Substitutions in a minibinder against DsrE

The target was the sulfur reduction protein DsrE from Bacteroidota, with this sequence: MGMVIYSNDVETVWNAFRLANYSKNQGDTVQVFLLGKGVEVDLLVNDNKDLKQQVDAFLEKGGEIQGCGTCLKSRKNDQPQVCTFSSLADLYTIIRKNKIVLTF

The starting minibinder had this sequence: GLHWAALDFAVAKLPAKVRLHFRNLWRNFSKLVGFKSEEELLRFLRSEERLREFLSRAIRRLAEIARETGDEEDARFQQSAVRNHARELIRLLQ

Structure prediction before any mutation:
């Protein structure tokens, strides 16, 4: 399962990670990619305890969160706390290699 | 506290925060330094000394790229990023 998050709406992102965690518990591989405003999840977790809990749980289950490097750089975020710097090429690979790709 | 010996495990078995910063080093800086695989980098990073050597090589390569391309702002951003990831790994593995 690929999951592209391009929203910074707390409820939307919280539900995306709830689904990601549920899916990992079912045995699925879940690849999360943050695009555009979605890279702001790195900041949202600081002010949103329920969101932080879901994101931390995803990471503790061995999940990886990739973030658009251009989008992070334009926001001057040189120390993302929840994602790795990734590229459009990485997003393309997620899209092409997953049977299902959801966007949020 | 975690210890540098924890890096003897597979990447997937690293604690989440250690794995996060390690994968940032791998994805964004390892090719600059000449590593060919995630496992090769993991085997190299066995001490603070080895991490500081990686950091020094990455900083030098980014400075060389800035001279070649003229994009000093990008190089400063990337140098700051690699320093931040290295600092967090040192903190987490002490």

Every structure and binding effect I describe was computed, and would need experiments to confirm it.

The first mutant was N24Q+F77R. The binder's Asn24 hydrogen-bonded to the target backbone at Cys83 and Phe85, while its Phe77 lay against the target's Lys73, Lys76, Asn77, Asp78 and Phe85. Relative to the parent, meaning the best design so far, the pair greatly weakened the predicted association. No reliable bound structure emerged. A longer amide may have misaligned the hydrogen bonds, or arginine may have been unwelcome beside two lysines.

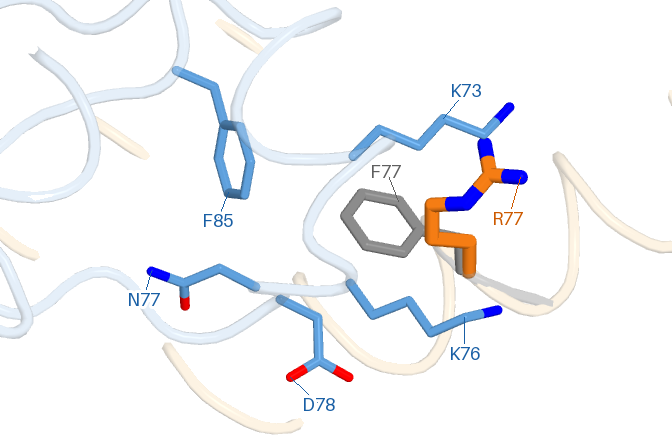
F77R laid onto the parent's pose near target Lys73, Lys76 and Phe85, with the old side chain gray, the new one orange and target residues blue. The close-ups each come from a single predicted structure, whose polar contacts are dashed; only those that persist from model to model count as bonds in the text.

Next, E88N replaced a binder glutamate that hydrogen-bonded to the target's Gln79. The thing to know about E88N is that it left the predicted interaction about where it was. Asn88 only grazed the target's Gln79 and Gln81, and elsewhere the binder lost some contact with target Phe85 and Asp78, apparently at little cost. The parent stayed.

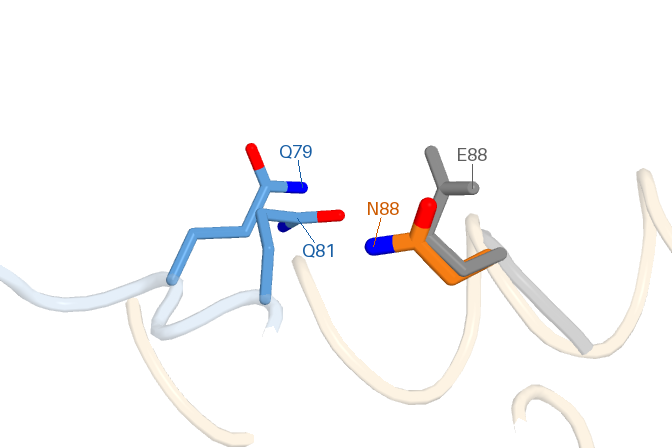
E88N beside target Gln79 and Gln81.

N24E+R27L changed the binder's backbone-bonding Asn24 along with Arg27, which formed salt bridges with the target's Glu64 and Asp90. When these were applied, predicted binding went sharply down, and the binder could not be placed with confidence. Removing a positive charge and adding a negative one near two target acids was a plausible cause.

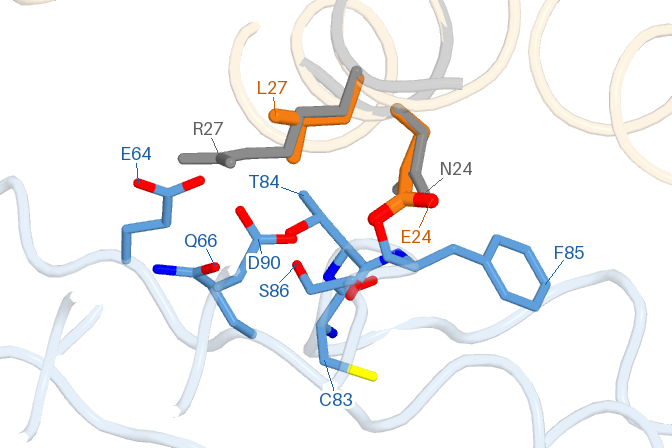
N24E+R27L laid onto the parent's pose, with target Glu64, Cys83, Phe85 and Asp90.

In H21E+N84Q, the binder's His21 had only brushed the target's Pro80 and Gln81, whereas its Asn84 hydrogen-bonded to both backbone and side chain of target Asp78. Here's my read on the prediction: probably a loss in affinity. The bound arrangement was uncertain. Glutamine may have been too long for those bonds, but the new charge could also have mattered.

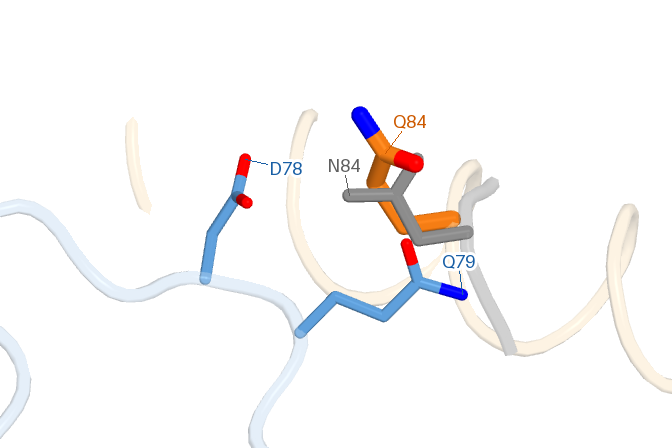
N84Q beside target Asp78 and Gln79.

A81V+V82A swapped two binder neighbors. Ala81 rested on the target's Asp78 and Phe85, and the binder's Val82 made no lasting target contact. The computed binding outcome, with the parent as the point of comparison, was a gain, and this mutant became the parent. Val81 touched the same two residues, Ala82 still had no partner, and binder Arg19 lost contact with target Gly62. Valine's extra methyl groups may have filled space beside the ring, although neither substitution was tried alone.

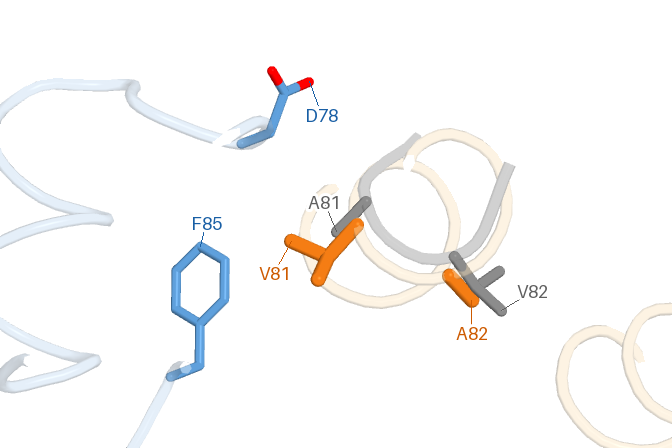
A81V+V82A with target Asp78 and Phe85.

L20S replaced the binder leucine that sat against the target's Val82 and Cys83. This mutant was predicted to be a far worse binder than the parent. It gave no dependable complex to inspect, but a small polar serine would probably have left that hydrophobic patch poorly covered.

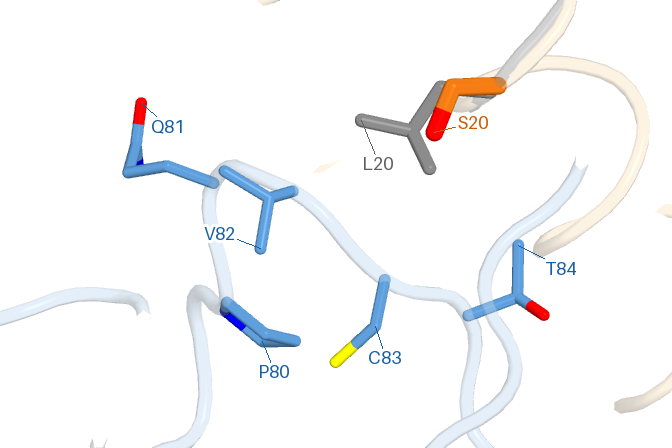
L20S with the target stretch from Pro80 to Thr84.

A16R put a long, charged side chain where the binder's alanine had touched the target's Leu59 and Glu60. Relative to the parent, it weakened the modelled association. Arg16 kept the Leu59 contact and even formed a salt bridge with Glu60, so the contacts did not explain the loss. An exposed salt bridge does not always repay the cost of ordering a flexible side chain.

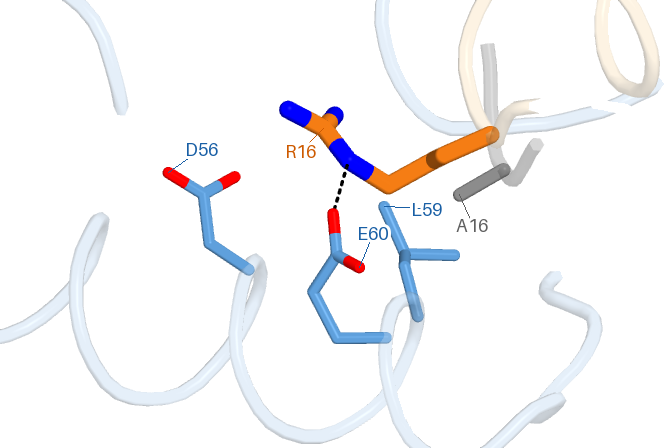
A16R near target Asp56, Leu59 and Glu60.

R27T+D74Y changed two salt-bridging binder residues: Arg27, paired with target Glu64 and Asp90, and Asp74, paired with target Lys73. The thing to know about this mutant is that it weakened the predicted interaction. Its position on the target was unresolved. Lost charge pairing was a likely reason, though I couldn't say which site mattered more.

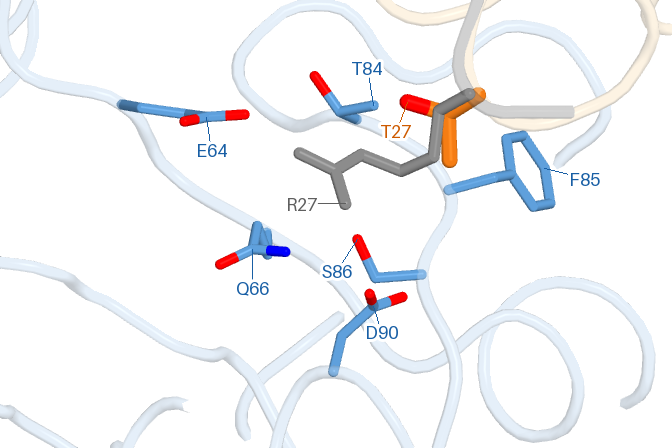
R27T with target Glu64, Phe85 and Asp90.

F77W enlarged the binder ring that lay among the target's Lys73, Lys76, Asn77, Asp78 and Phe85. When it was applied, predicted binding stayed essentially flat, and the parent kept phenylalanine. Trp77 reached the same partners, while elsewhere the changes included a new salt bridge from binder Glu73 to target Lys73. The site seemed to accept either aromatic ring.

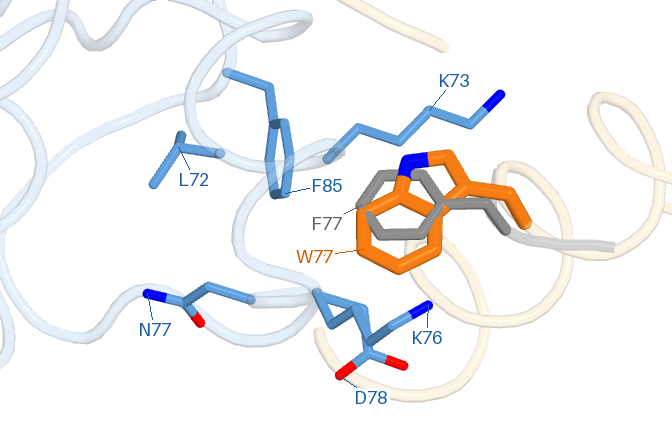
F77W among target Lys73, Lys76, Asn77, Asp78 and Phe85.

S80Y replaced a binder serine that sat against the target's Asp78 and hydrogen-bonded to it. My read on this calculation: probably a large loss in affinity. No trustworthy pose came out. Tyrosine also has a hydroxyl, but carries it at the end of a bulky ring, for which there may have been no room.

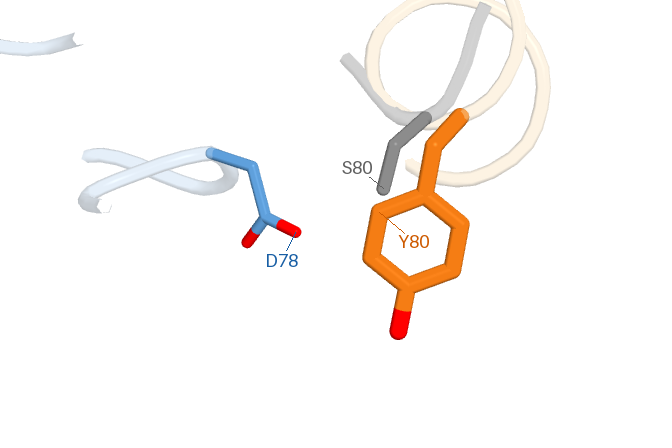
S80Y beside target Asp78.

N28M changed a binder asparagine that hydrogen-bonded to the backbone of the target's Phe85. Against the parent, the predicted binding outcome was a gain, and Met28 was carried forward. The methionine packed against Phe85 in place of that bond, and binder Leu20 picked up contact with target Gln81. Here a flexible nonpolar side chain was apparently worth more than the hydrogen bond.

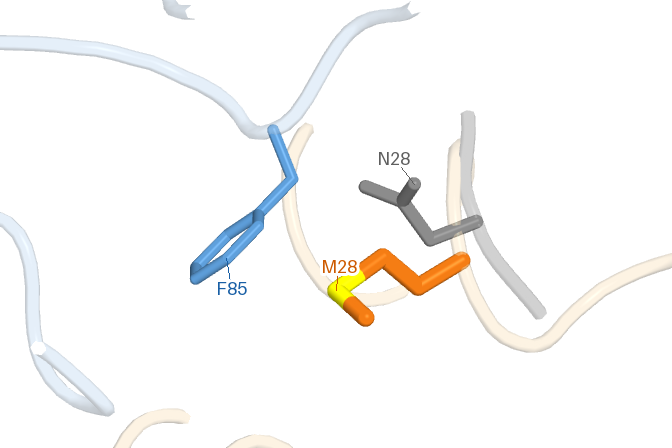
N28M beside target Phe85.

L20V shortened the binder leucine, which now touched the target's Gln81, Val82 and Cys83. This mutant was computed to be a better binder than the parent, and replaced it. Val20 kept only the contact with target Val82, but neighboring Arg19 now touched target Gly62 and hydrogen-bonded to the backbone of Gly63. Valine may have let the helix settle better while keeping the hydrophobic character that serine lacked.

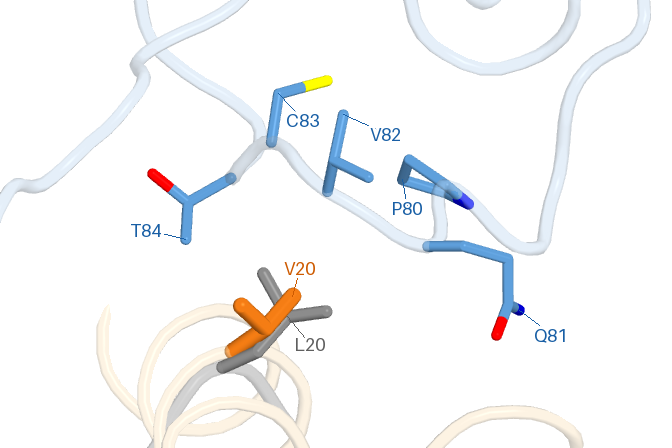
L20V with target Gln81, Val82 and Cys83.

L2N+R46G+E88N changed two binder loop residues with no persistent target contact, plus the glutamate bonded to target Gln79. Relative to the parent, the combination strengthened the predicted association, and all three were kept. This time Asn88 held the bond to Gln79. Binder Val20 came against target Gln81 and binder His21 hydrogen-bonded to it, while Asn84 lost its bond to the backbone of target Asp78. E88N alone had been neutral in an earlier parent, so no single substitution could take the credit.

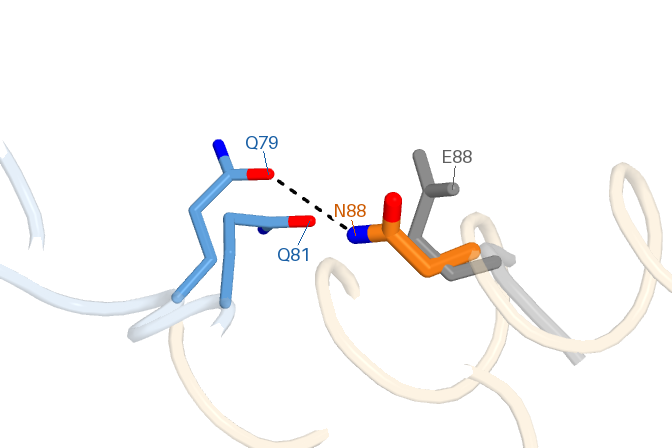
E88N with target Gln79 and Gln81.

S37T added a methyl group to a binder loop residue that had no regular partner on the target. The thing to know about S37T is that it left the predicted interaction much the same, and it was not adopted. Thr37 found no partner either, and the loss of contact between binder Ala16 and target Glu60 seemed to matter little.

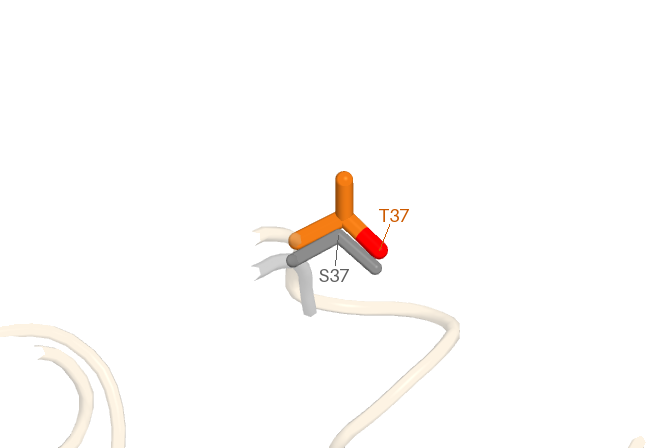
S37T, with no target residue near enough to draw.

A10G removed a methyl group at another binder loop position without a stable target contact. With it applied, computed binding stayed about level, and the parent was retained. Gly10 did not engage the target, which probably explained the indifference.

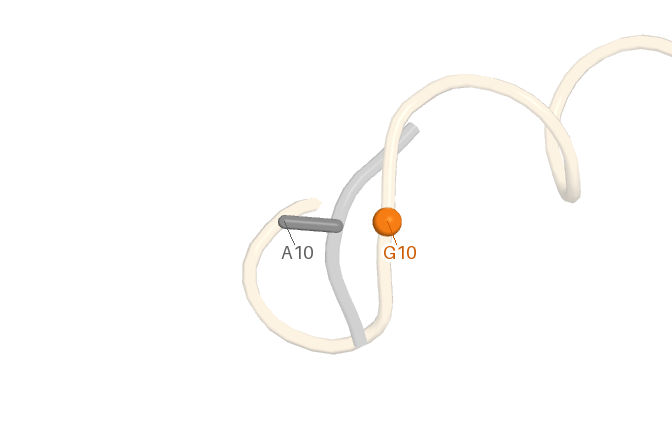
A10G, with no target residue within drawing range.

K17R changed a binder lysine that lay near the like charge of the target's Lys52. Here's my read on K17R: probably no real difference in predicted affinity. Arginine left a positive charge in the same neighborhood, so any repulsion presumably remained. The parent kept its lysine.

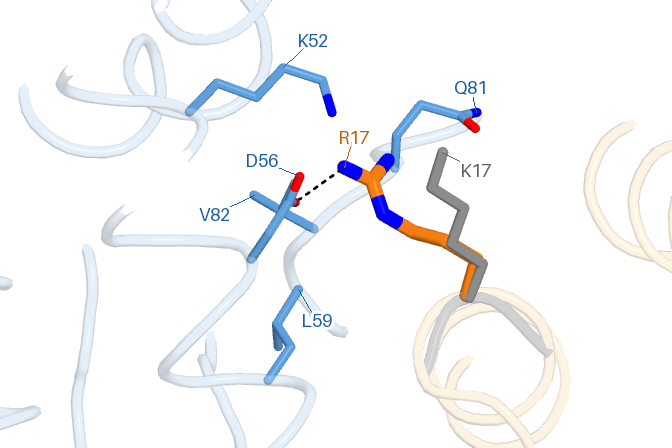
K17R near target Lys52, Asp56 and Gln81.

In R19Q+S80D, the binder's Arg19 had hydrogen-bonded to the target backbone at Leu59 and Gly63, and its Ser80 to target Asp78. The modelled binding outcome, compared with the parent, was a loss. Gln19 had no lasting hold on the target, and Asp80 pressed a negative charge against Asp78 without the hydrogen bond. Either change could have been responsible.

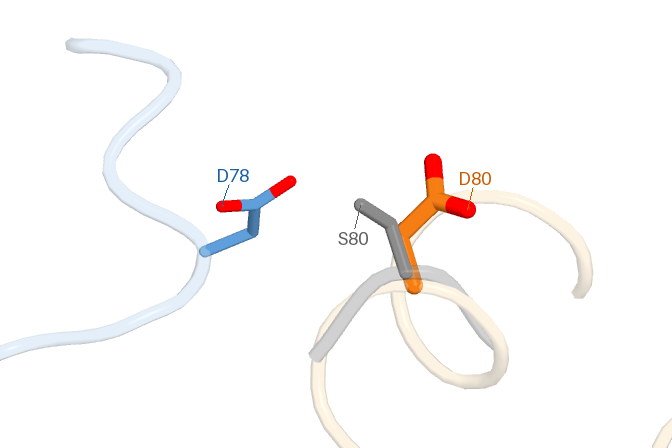
S80D beside target Asp78.

V20W+H21S+S80N altered the binder's Val20, which touched target Gln81 and Val82, and its His21 and Ser80, which hydrogen-bonded to target Gln81 and Asp78 respectively. This mutant was predicted to be a much worse binder than the parent, and gave no convincing complex. Crowding at position 20 or 80 and the loss of the histidine's bond were all possible causes.

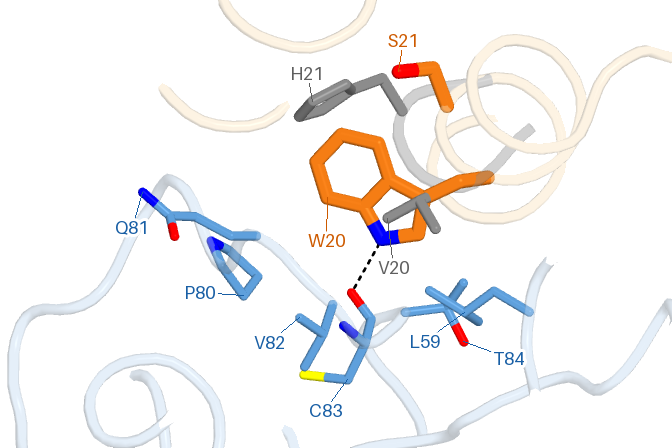
V20W+H21S with target Leu59, Gln81, Val82 and Cys83.

The best design overall therefore carried L2N+L20V+N28M+R46G+A81V+V82A+E88N. It was predicted to bind far better than the starting design, with a confidently modelled interface.

Its sequence was: GNHWAALDFAVAKLPAKVRVHFRNLWRMFSKLVGFKSEEELLRFLGSEERLREFLSRAIRRLAEIARETGDEEDARFQQSVARNHARNLIRLLQ

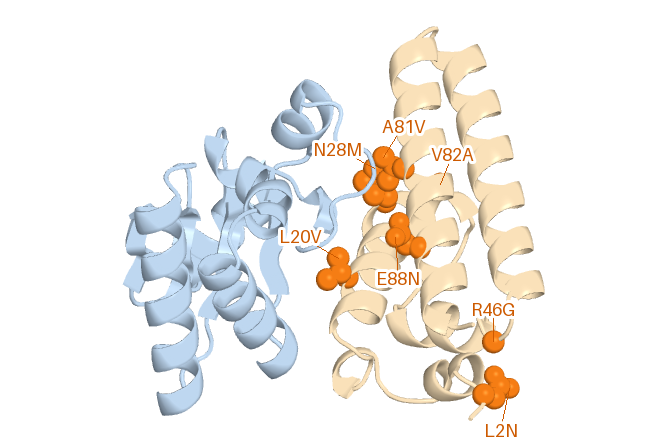
The whole final complex, with the target pale blue, the binder pale orange and side chains that differ from the start as orange spheres.

So what did this target want? The predictions favored two binder helices gripping the target stretch from Lys73 to Phe85. Around target Phe85, they favored nonpolar binder side chains: methionine at 28, phenylalanine or tryptophan at 77, and valine at 81, that last judged only alongside alanine at 82. Against target Val82, they preferred a compact hydrophobic residue at binder position 20, with valine ahead of leucine and serine far behind.

The favored polar contacts ran from binder Arg19 and Asn24 to the target backbone, and from binder Ser80 and Asn84 to target Asp78. The binder's Arg23, Arg27 and Asp74 complemented the target's Glu64, Asp90 and Lys73. Of these binder residues only Ser80 was changed alone, and Arg23 was never changed, so the individual roles were less certain. The predictions argued against arginine at 16, a small polar residue at 20 and a bulky ring at 80, and, more tentatively, against removing salt bridges or placing new acids beside the target's own.